# Design review: a minibinder against a DUF3276 family protein

The binder covered a glutamate-rich surface near the C-terminus of its target, a DUF3276 family protein from Bacteroidota. The site consisted of helical segments, with an exposed leucine among the acidic side chains, and an adjoining loop. Every structure and outcome here was computed, and none was measured.

Target sequence: MTDDKGIASIKVAAGKRTYFIDAKKTKEGATYLKLSESKRLDNGEYERHQIMIFEEDINNIVEALRKILPHFKTYKKPETKSKMEQIKEKFSNAYKPWTEEDDLKLTELFCEGKKAKELSEIFQRNVGAINSRIEKLELK

Starting design: SLEERRAAERALIMEILQQIEAGTANMPDILRIMNQLSIPGLEVLLKFLKNKRRRDPKRAAGYQQVIRAARRVLRRKERAAAAQ

The two are predicted to dock like this:
Amino acid sequence: MTDDKGIASIKVAAGKRTYFIDAKKTKEGATYLKLSESKRLDNGEYERHQIMIFEEDINNIVEALRKILPHFKTYKKPETKSKMEQIKEKFSNAYKPWTEEDDLKLTELFCEGKKAKELSEIFQRNVGAINSRIEKLELK
Amino acid sequence: SLEERRAAERALIMEILQQIEAGTANMPDILRIMNQLSIPGLEVLLKFLKNKRRRDPKRAAGYQQVIRAARRVLRRKERAAAAQ
């Protein structure tokens, strides 16, 4: 356990309790999910509970959670990709070079009055990349 | 459709740009292509040509010649549209 490599960690603060969601890898290379709860005690020590879910079980656990979550009134079922996932996808497309045909299409759509936010979705590039290209092409 | 018409105009604009960049610009042919472009298409062409002129100073005189022709064609089409 002390030799396991931490890949990612997300903390969820809940007052006196803190939840940790960790992706870790054993020395043998097996990846697992660690779900932890840490509760602070009056004596300054922490009471900890944890569950480990290995990679081969992740899909089954996620599917089981998917079936349970609708019983919670405060749960909002995602119908689209999260805002963060959408940003990452648009950011990933920003690595691709602008072709002359893309520049011409951008010029056409800008002249039609489309705004940077809409252009960002059409070209799959973040708004900053769109605004930078508009400035470079001097479309104003 | 409108999108099909715009794609066709983009192809015409690309042909003009390719002639200039290849050093094979034929002004009578370029004028014939420009006459096929709509008023919005000519405005897009002009914006693109002005940017190309600034970014390629070695060919600036060539781009300027085409810009002047495009302005004349645009003015003619605008006057014809206003007369109807």
């Amino acid at each position: 356990m002390t030799d396991d490599k931490g890949i990612a960690s997300i903390k969820v603060a809940a007052g006196k309790r803190t939840y940790f969601i960790d992706a870790k890898k054993t020395k043998e290379g097996a990846t697992y999910l660690k779900l932890s709860e840490s509760k602070r005690l009056d004596n300054g020590e922490y009471e900890r509970h944890q569950i480990m879910i290995f990679e081969e079980d992740i899909n089954n656990i996620v599917e089981a959670l998917r079936k349970i979550l609708p019983h919670f009134k405060t749960y909002k079922k995602p119908e689209t990709k999260s805002k963060m996932e959408q940003i990452k996808e648009k950011f990933s497309n920003a690595y691709k070079p602008w072709t002359e045909e893309d520049d011409l299409k951008l010029t056409e759509l800008f002249c039609e009055g489309k705004k940077a936010k809409e252009l960002s979705e059409i070209f799959q590039r973040n708004v900053g990349a769109i605004n930078s290209r508009i400035e470079k092409l001097e479309l104003k | 459709s409108l999108e099909e018409r715009r794609a066709a105009e983009r192809a015409l604009i690309m042909e003009i740009l390719q002639q200039i960049e290849a050093g094979t610009a034929n002004m009578p042919d370029i004028l014939r292509i420009m006459n096929q472009l709509s008023i919005p298409g000519l405005e897009v062409l002009l914006k693109f040509l002005k940017n190309k002129r600034r970014r390629d100073p070695k060919r600036a005189a060539g781009y300027q010649q085409v810009i002047r022709a495009a302005r004349r064609v645009l003015r003619r089409k605008e006057r014809a549209a206003a007369a109807q």

The binder had 84 residues, so all residues numbered 100 or higher belong to the target. In the starting model, binder helix 1 placed Arg6 and Arg10 by the target's Glu108, and Ile13 and Met14 against Leu104. Helix 3 presented a row of side chains from Val44 to Arg55, reaching as far as Glu138. Each mutant was made from, and compared with, the working design, meaning the best design up to that point.

## 1. F48M

F48M, in helix 3, scored about level with the starting design and was not kept. Phe48 lay against the target's Glu100, Asp103 and Leu104, while methionine reached only the latter two. A flexible hydrophobic side chain apparently served as well as the ring.

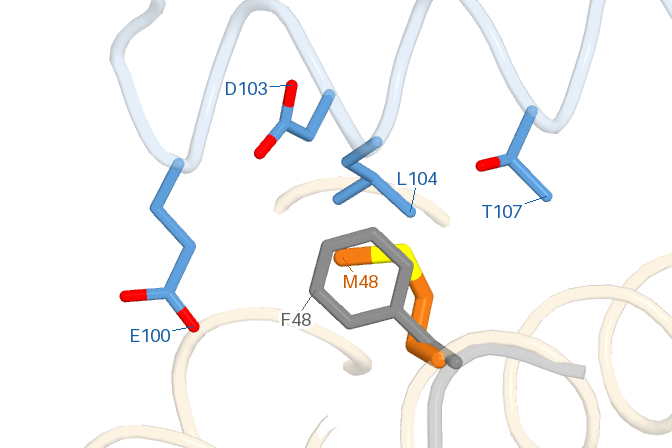
F48M beside Glu100, Asp103, Leu104 and Thr107, with the old side chain gray, the new one orange and target residues blue. Only one of the repeated predictions is pictured each time, with dashes for its possible hydrogen bonds; the text counts only contacts that most of the models share.

## 2. I13F and K47R

Combining I13F in helix 1 with K47R in helix 3 made no appreciable predicted difference, and neither was retained. Phenylalanine touched Leu104 as isoleucine had. Arg47 stayed on Cys111 but exchanged Thr107 for Leu139, hydrogen-bonding to its backbone. Elsewhere, Val44 gained Cys111 and Arg54 lost its packing against Glu138, so gains and losses may have cancelled.

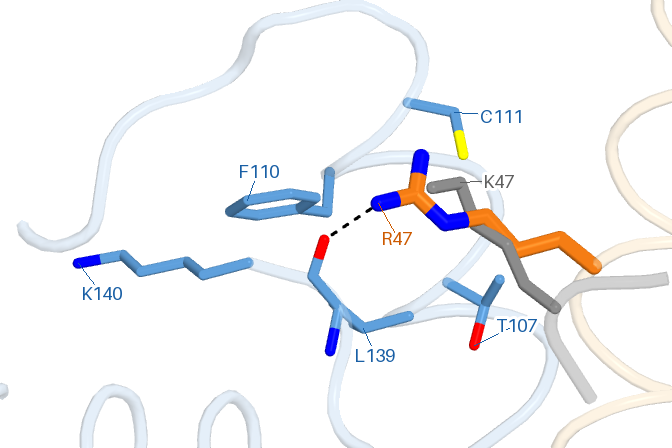
K47R with target residues Thr107, Cys111 and Leu139.

## 3. V44R and K47Q

The helix 3 pair V44R and K47Q was predicted to bind worse and was dropped. Val44 had rested against Thr107 and Glu108, and Lys47 against Thr107 and Cys111. The mutant could not be placed reliably. Arginine may have been too long for the valine's space, but the loss of lysine could also have mattered.

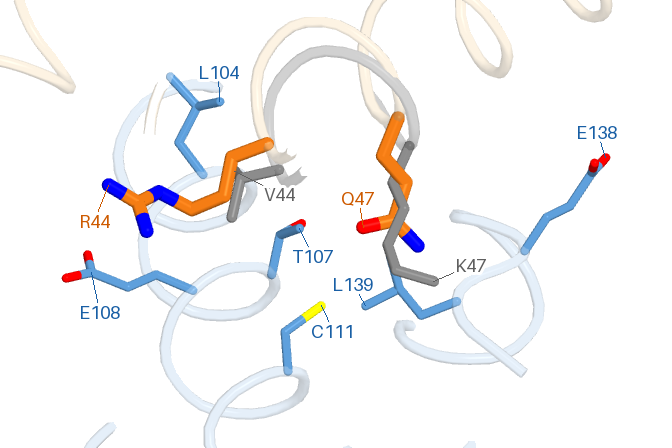
V44R and K47Q near target residues Thr107, Glu108 and Cys111.

## 4. R6Y and R55G

With R6Y and R55G, the mutant scored below the working design, and its position on the target was uncertain. Tyrosine could not replace the salt bridges from Arg6 to Glu108 and Glu112. Glycine removed a positive charge near the target's Arg133 and Lys136, but may also have loosened helix 3.

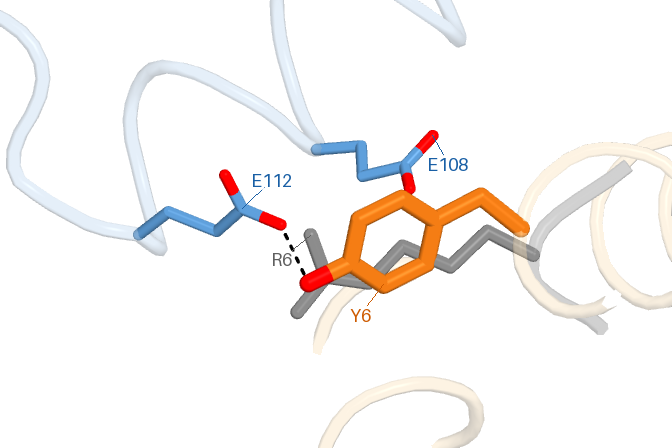
R6Y with target residues Glu108 and Glu112.

## 5. E21W

E21W, in helix 1, was predicted to stabilize the complex and entered the working design. Glu21 had sat near the like-charged Glu100, whereas tryptophan packed against it. Relief of repulsion, new packing or both could explain the gain. Lys47 also acquired a hydrogen bond to the Leu139 backbone, although other contacts lapsed, including the salt bridge from Arg6 to Glu108.

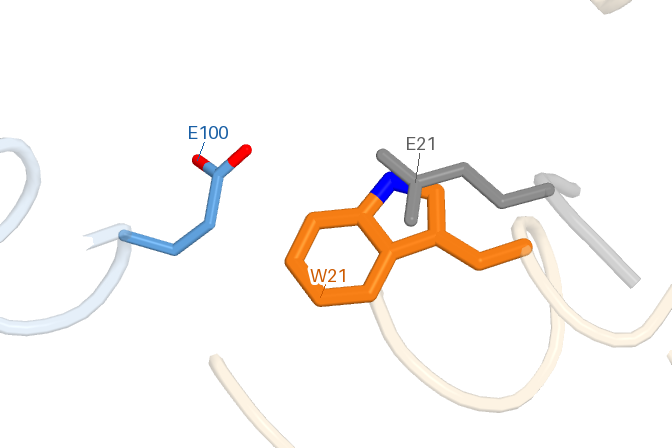
E21W beside the target's Glu100.

## 6. M14I and P40F

The mutant carrying M14I and P40F scored above the working design and replaced it. Ile14 kept the contacts methionine had with Glu101 and Leu104. Pro40 had made no lasting contact, but phenylalanine there spread across Glu108, Cys111 and Glu112, and Val44 reached Cys111 too. This added packing from helix 3 is a plausible cause, though the substitutions were not tested separately.

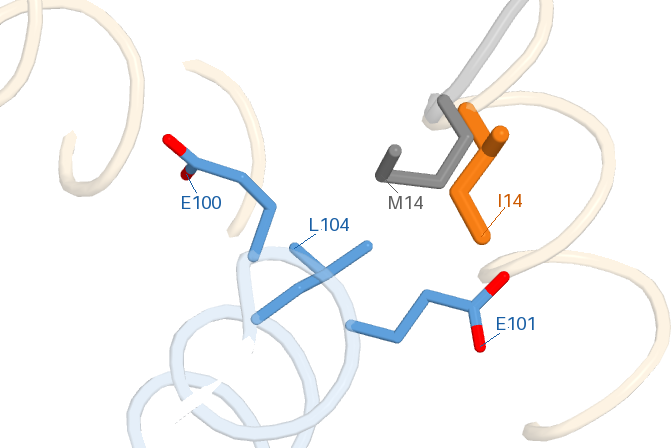
M14I with target residues Glu100, Glu101 and Leu104.

## 7. R10D and K52R

R10D together with K52R was far less likely to bind, by the model. Arg10 had lain along Leu104 and Lys105 and paired with Glu108, while Lys52 paired with Glu100. No dependable complex emerged. A short, negative aspartate facing Glu108 seems more disruptive than an exchange of positive residues, but their effects could not be separated.

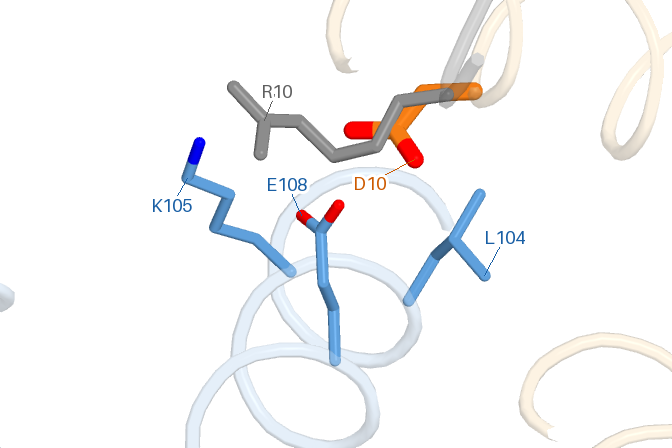
R10D with target residues Leu104, Lys105 and Glu108.

## 8. F40M

On its own, F40M scored far below the working design. Methionine still met Glu108 and Glu112 but lost Cys111, as did Val44, and Lys47 lost its bond to the Leu139 backbone. New contacts elsewhere, including a salt bridge from Arg10 to Glu101, did not compensate. The broad, rigid ring appeared to suit this patch, and Phe40 stayed.

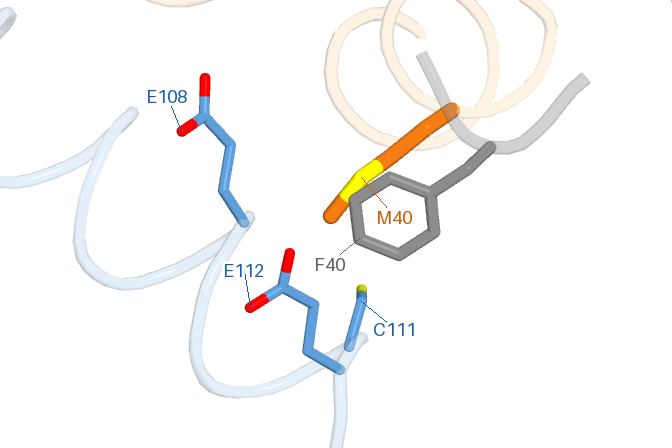
F40M against target residues Glu108, Cys111 and Glu112.

## 9. V44E and F48L

V44E and F48L were predicted to destabilize the complex greatly. Val44 had packed against Glu108 and Cys111, and Phe48 against Asp103 and Leu104. The new contacts could not be established. Glutamate at position 44 would probably repel Glu108, and the smaller leucine may have added to the loss.

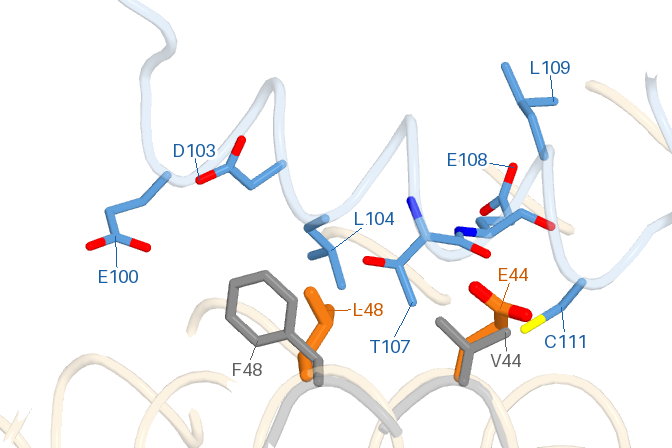
V44E and F48L laid onto the earlier design's pose, near target residues Asp103, Leu104, Glu108 and Cys111.

## 10. L17A and L31D

Predicted binding improved with L17A in helix 1 and L31D in helix 2, and both were carried forward. Neither leucine had touched the target consistently; Ala17 only grazed Glu100, and Asp31 made no stable contact. Ile14 and Phe48 now met Glu100 as Trp21 left it, and Arg54 packed against Glu138. The helices may have settled differently, but direct contacts did not explain the gain.

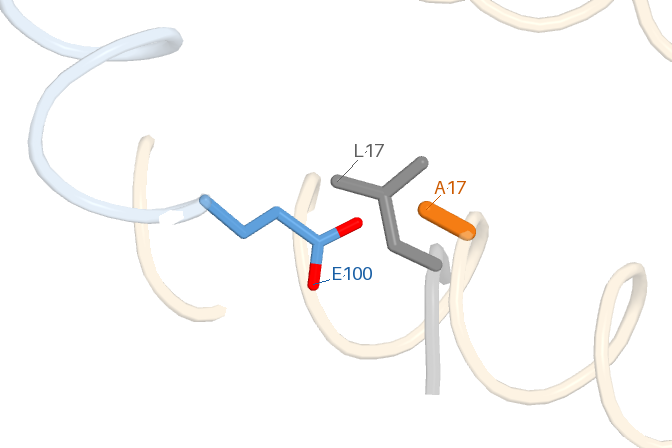
L17A near the target's Glu100.

## 11. A17D and K47F

A17D with K47F was predicted to bind much worse. Asp17 brought a negative charge close to Glu100, which lost its contacts with Ile14 and Phe48. Phe47 kept Cys111 but gave up Thr107 and Leu139, including the backbone hydrogen bond that its ring could not donate. Either substitution could have been costly.

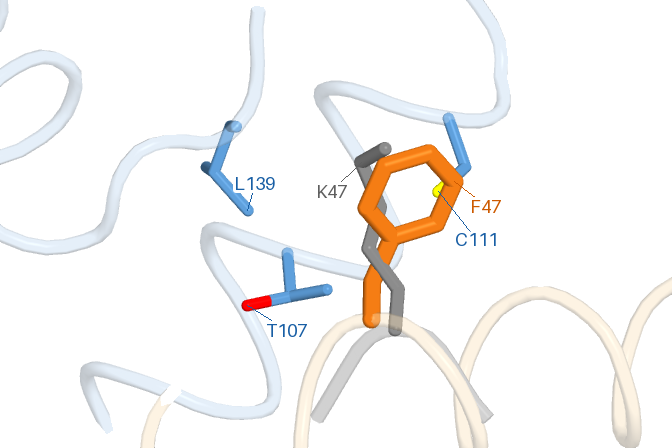
K47F with target residues Thr107, Cys111 and Leu139.

## 12. R10E and F48P

The R10E and F48P mutant fell far below the working design and had no trustworthy docked arrangement. Glutamate reversed the charge that had paired with Glu108. Proline removed the ring covering Glu100, Asp103 and Leu104 and, lacking a backbone amide hydrogen, probably disturbed helix 3.

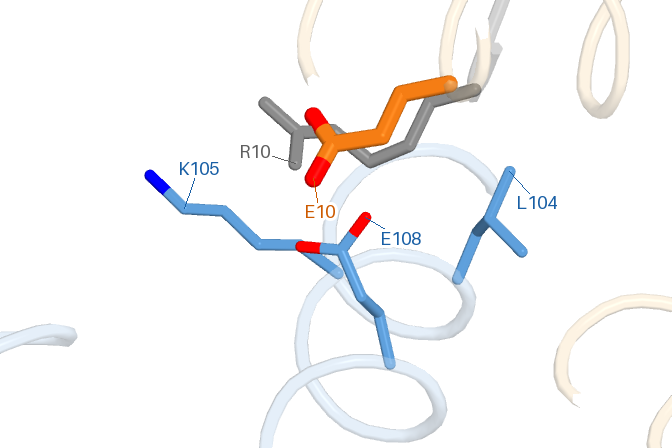
R10E laid onto the earlier design's pose, with target residues Leu104, Lys105 and Glu108.

## 13. D29P and F48M

D29P in helix 2, combined with F48M, made binding more likely, by the model, and both were adopted. Position 29 had no regular target contact before or after, and Met48 kept only Leu104. Asn51 gained hydrogen bonds to Glu138 and the Lys136 backbone, while Phe40, Val44 and Lys47 shed some contacts. Since F48M alone had been neutral earlier, the benefit may have come from the proline or the changed background.

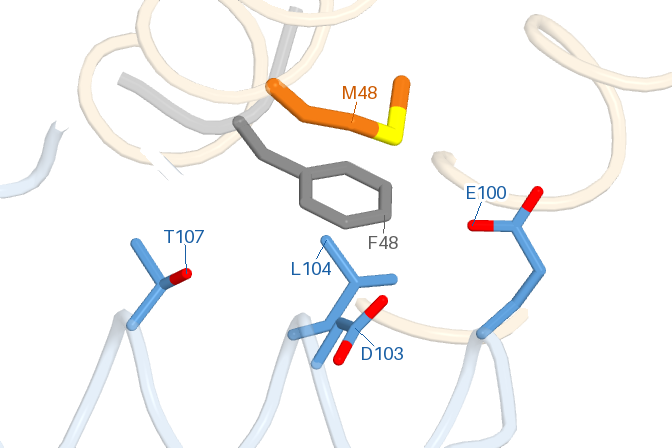
F48M with target residues Glu100, Asp103, Leu104 and Thr107.

## 14. W21K, R54N and R55H

The triple mutant W21K, R54N and R55H outscored the working design and took its place. Neither Trp21, by this stage, nor Lys21 held a target contact. Asn54 replaced a salt bridge to Glu138 with a hydrogen bond. His55 packed against Glu138, whereas Arg55 had sat near the positive Arg133 and Lys136, so reduced repulsion may have contributed.

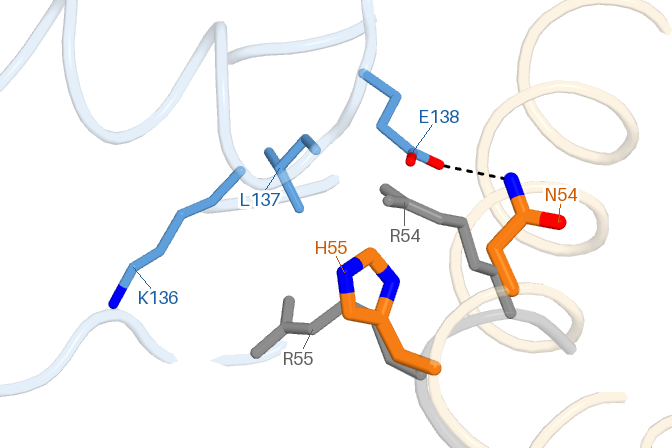
R54N and R55H beside target residues Lys136, Leu137 and Glu138.

## 15. R6I and N54A

A large loss in predicted binding followed R6I and N54A, and the model found no convincing placement. Arg6 had formed a salt bridge with Glu112, and Asn54 a hydrogen bond with Glu138. The nonpolar replacements could make neither, which presumably weakened both ends of the interface.

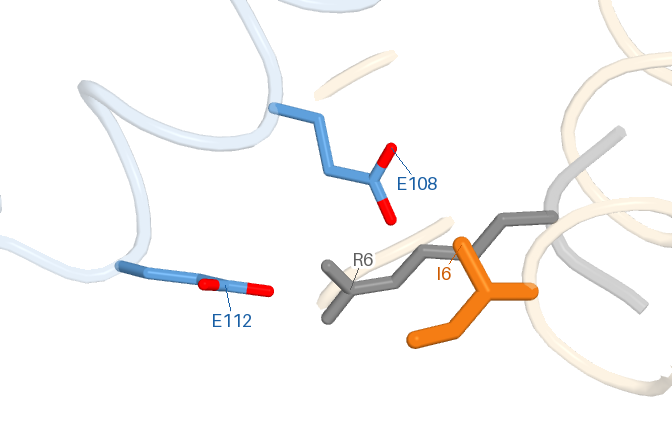
R6I with target residues Glu108 and Glu112.

## 16. E3D, R10S and K52R

Together, E3D, R10S and K52R scored far below the working design, leaving the binding geometry unresolved. Glu3, in helix 1, had no persistent target contact, but Arg10 now bridged both Glu101 and Glu108. Serine lacked the reach and charge for this. K52R, opposite Glu100, again could not be excluded as a cause.

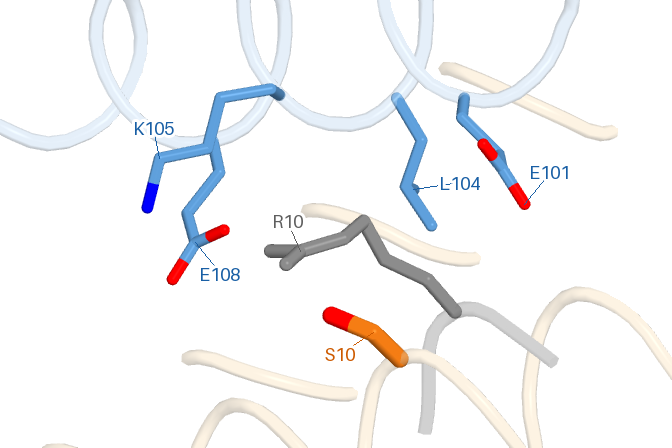
R10S with target residues Glu101, Leu104, Lys105 and Glu108.

## 17. E3K and R10M

By the model, E3K with R10M was much less likely to bind, and its contacts were uncertain. Methionine could in principle mimic the packing of Arg10 along Leu104 and Lys105, but not its salt bridges. Lys52 was unchanged this time, which strengthened the case that Arg10 mattered. Positive charge at position 3 did not rescue the mutant.

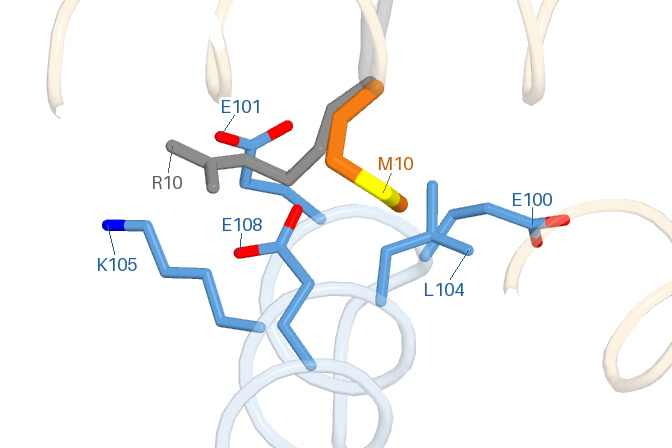
R10M laid onto the earlier design's pose, near target residues Glu101, Leu104, Lys105 and Glu108.

## 18. E3L, R10L and F40L

The substitutions E3L, R10L and F40L were predicted to destabilize the complex severely and were discarded. No reliable bound structure resulted. The leucines removed both the charge that paired with Glu101 and Glu108 and the ring that covered Glu108 and Cys111. Those losses probably outweighed the change at position 3, outside the interface.

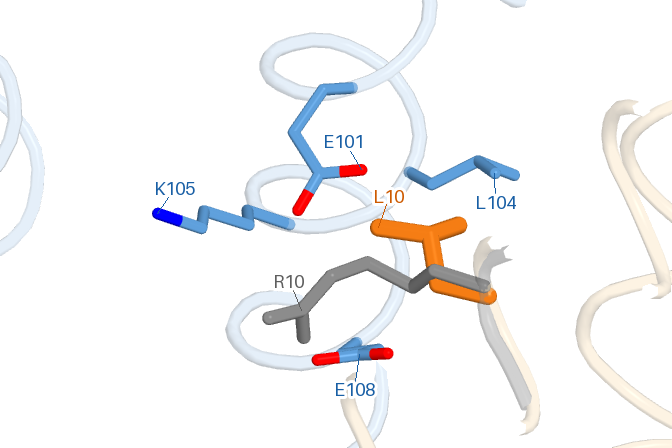
R10L laid onto the earlier design's pose, near target residues Glu101, Leu104, Lys105 and Glu108.

## The final design

The best design was mutant 14, which carried M14I, L17A, E21K (by way of tryptophan), D29P, L31D, P40F, F48M, R54N and R55H. It scored far above the starting design, and its interface was modelled with confidence.

Final sequence: SLEERRAAERALIIEIAQQIKAGTANMPPIDRIMNQLSIFGLEVLLKMLKNKRNHDPKRAAGYQQVIRAARRVLRRKERAAAAQ

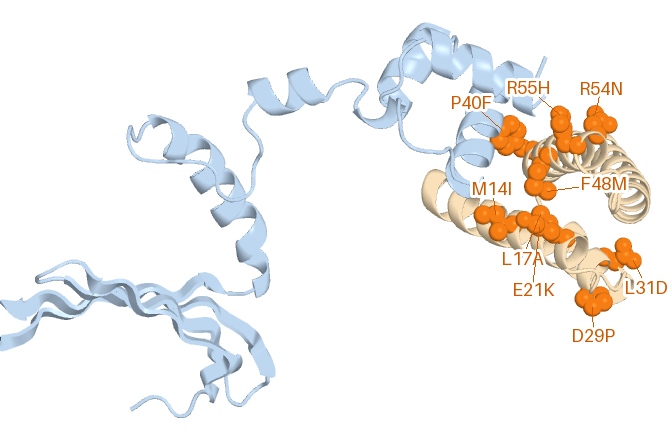
The final complex, with the target pale blue, the binder pale orange and side chains that differ from the start as orange spheres.

## What this target wants from a binder

The predictions favored long, positive side chains facing the target's glutamates: Arg6 at Glu112, Arg10 at Glu101 and Glu108, and Lys52 at Glu100. Every mutant lacking Arg10 scored far lower, although each also carried other substitutions.

They also favored hydrophobic cover for Leu104, from Ile13, Ile14 and either methionine or phenylalanine at position 48. Around Thr107, Glu108 and Cys111, the preferred set was an aromatic Phe40, a compact Val44 and a positive hydrogen-bond donor at position 47 that could reach the Leu139 backbone. Of these, Phe40 had the most direct support. Near the Glu138 loop, the polar Asn51, Asn54 and His55 fitted well.

The models argued against acidic residues at binder positions 10, 17, 21 and 44, against removing the charge at 6, 10 or 47, and against proline in the middle of helix 3. Most of that evidence came from combined substitutions, so the individual preferences remain inferences.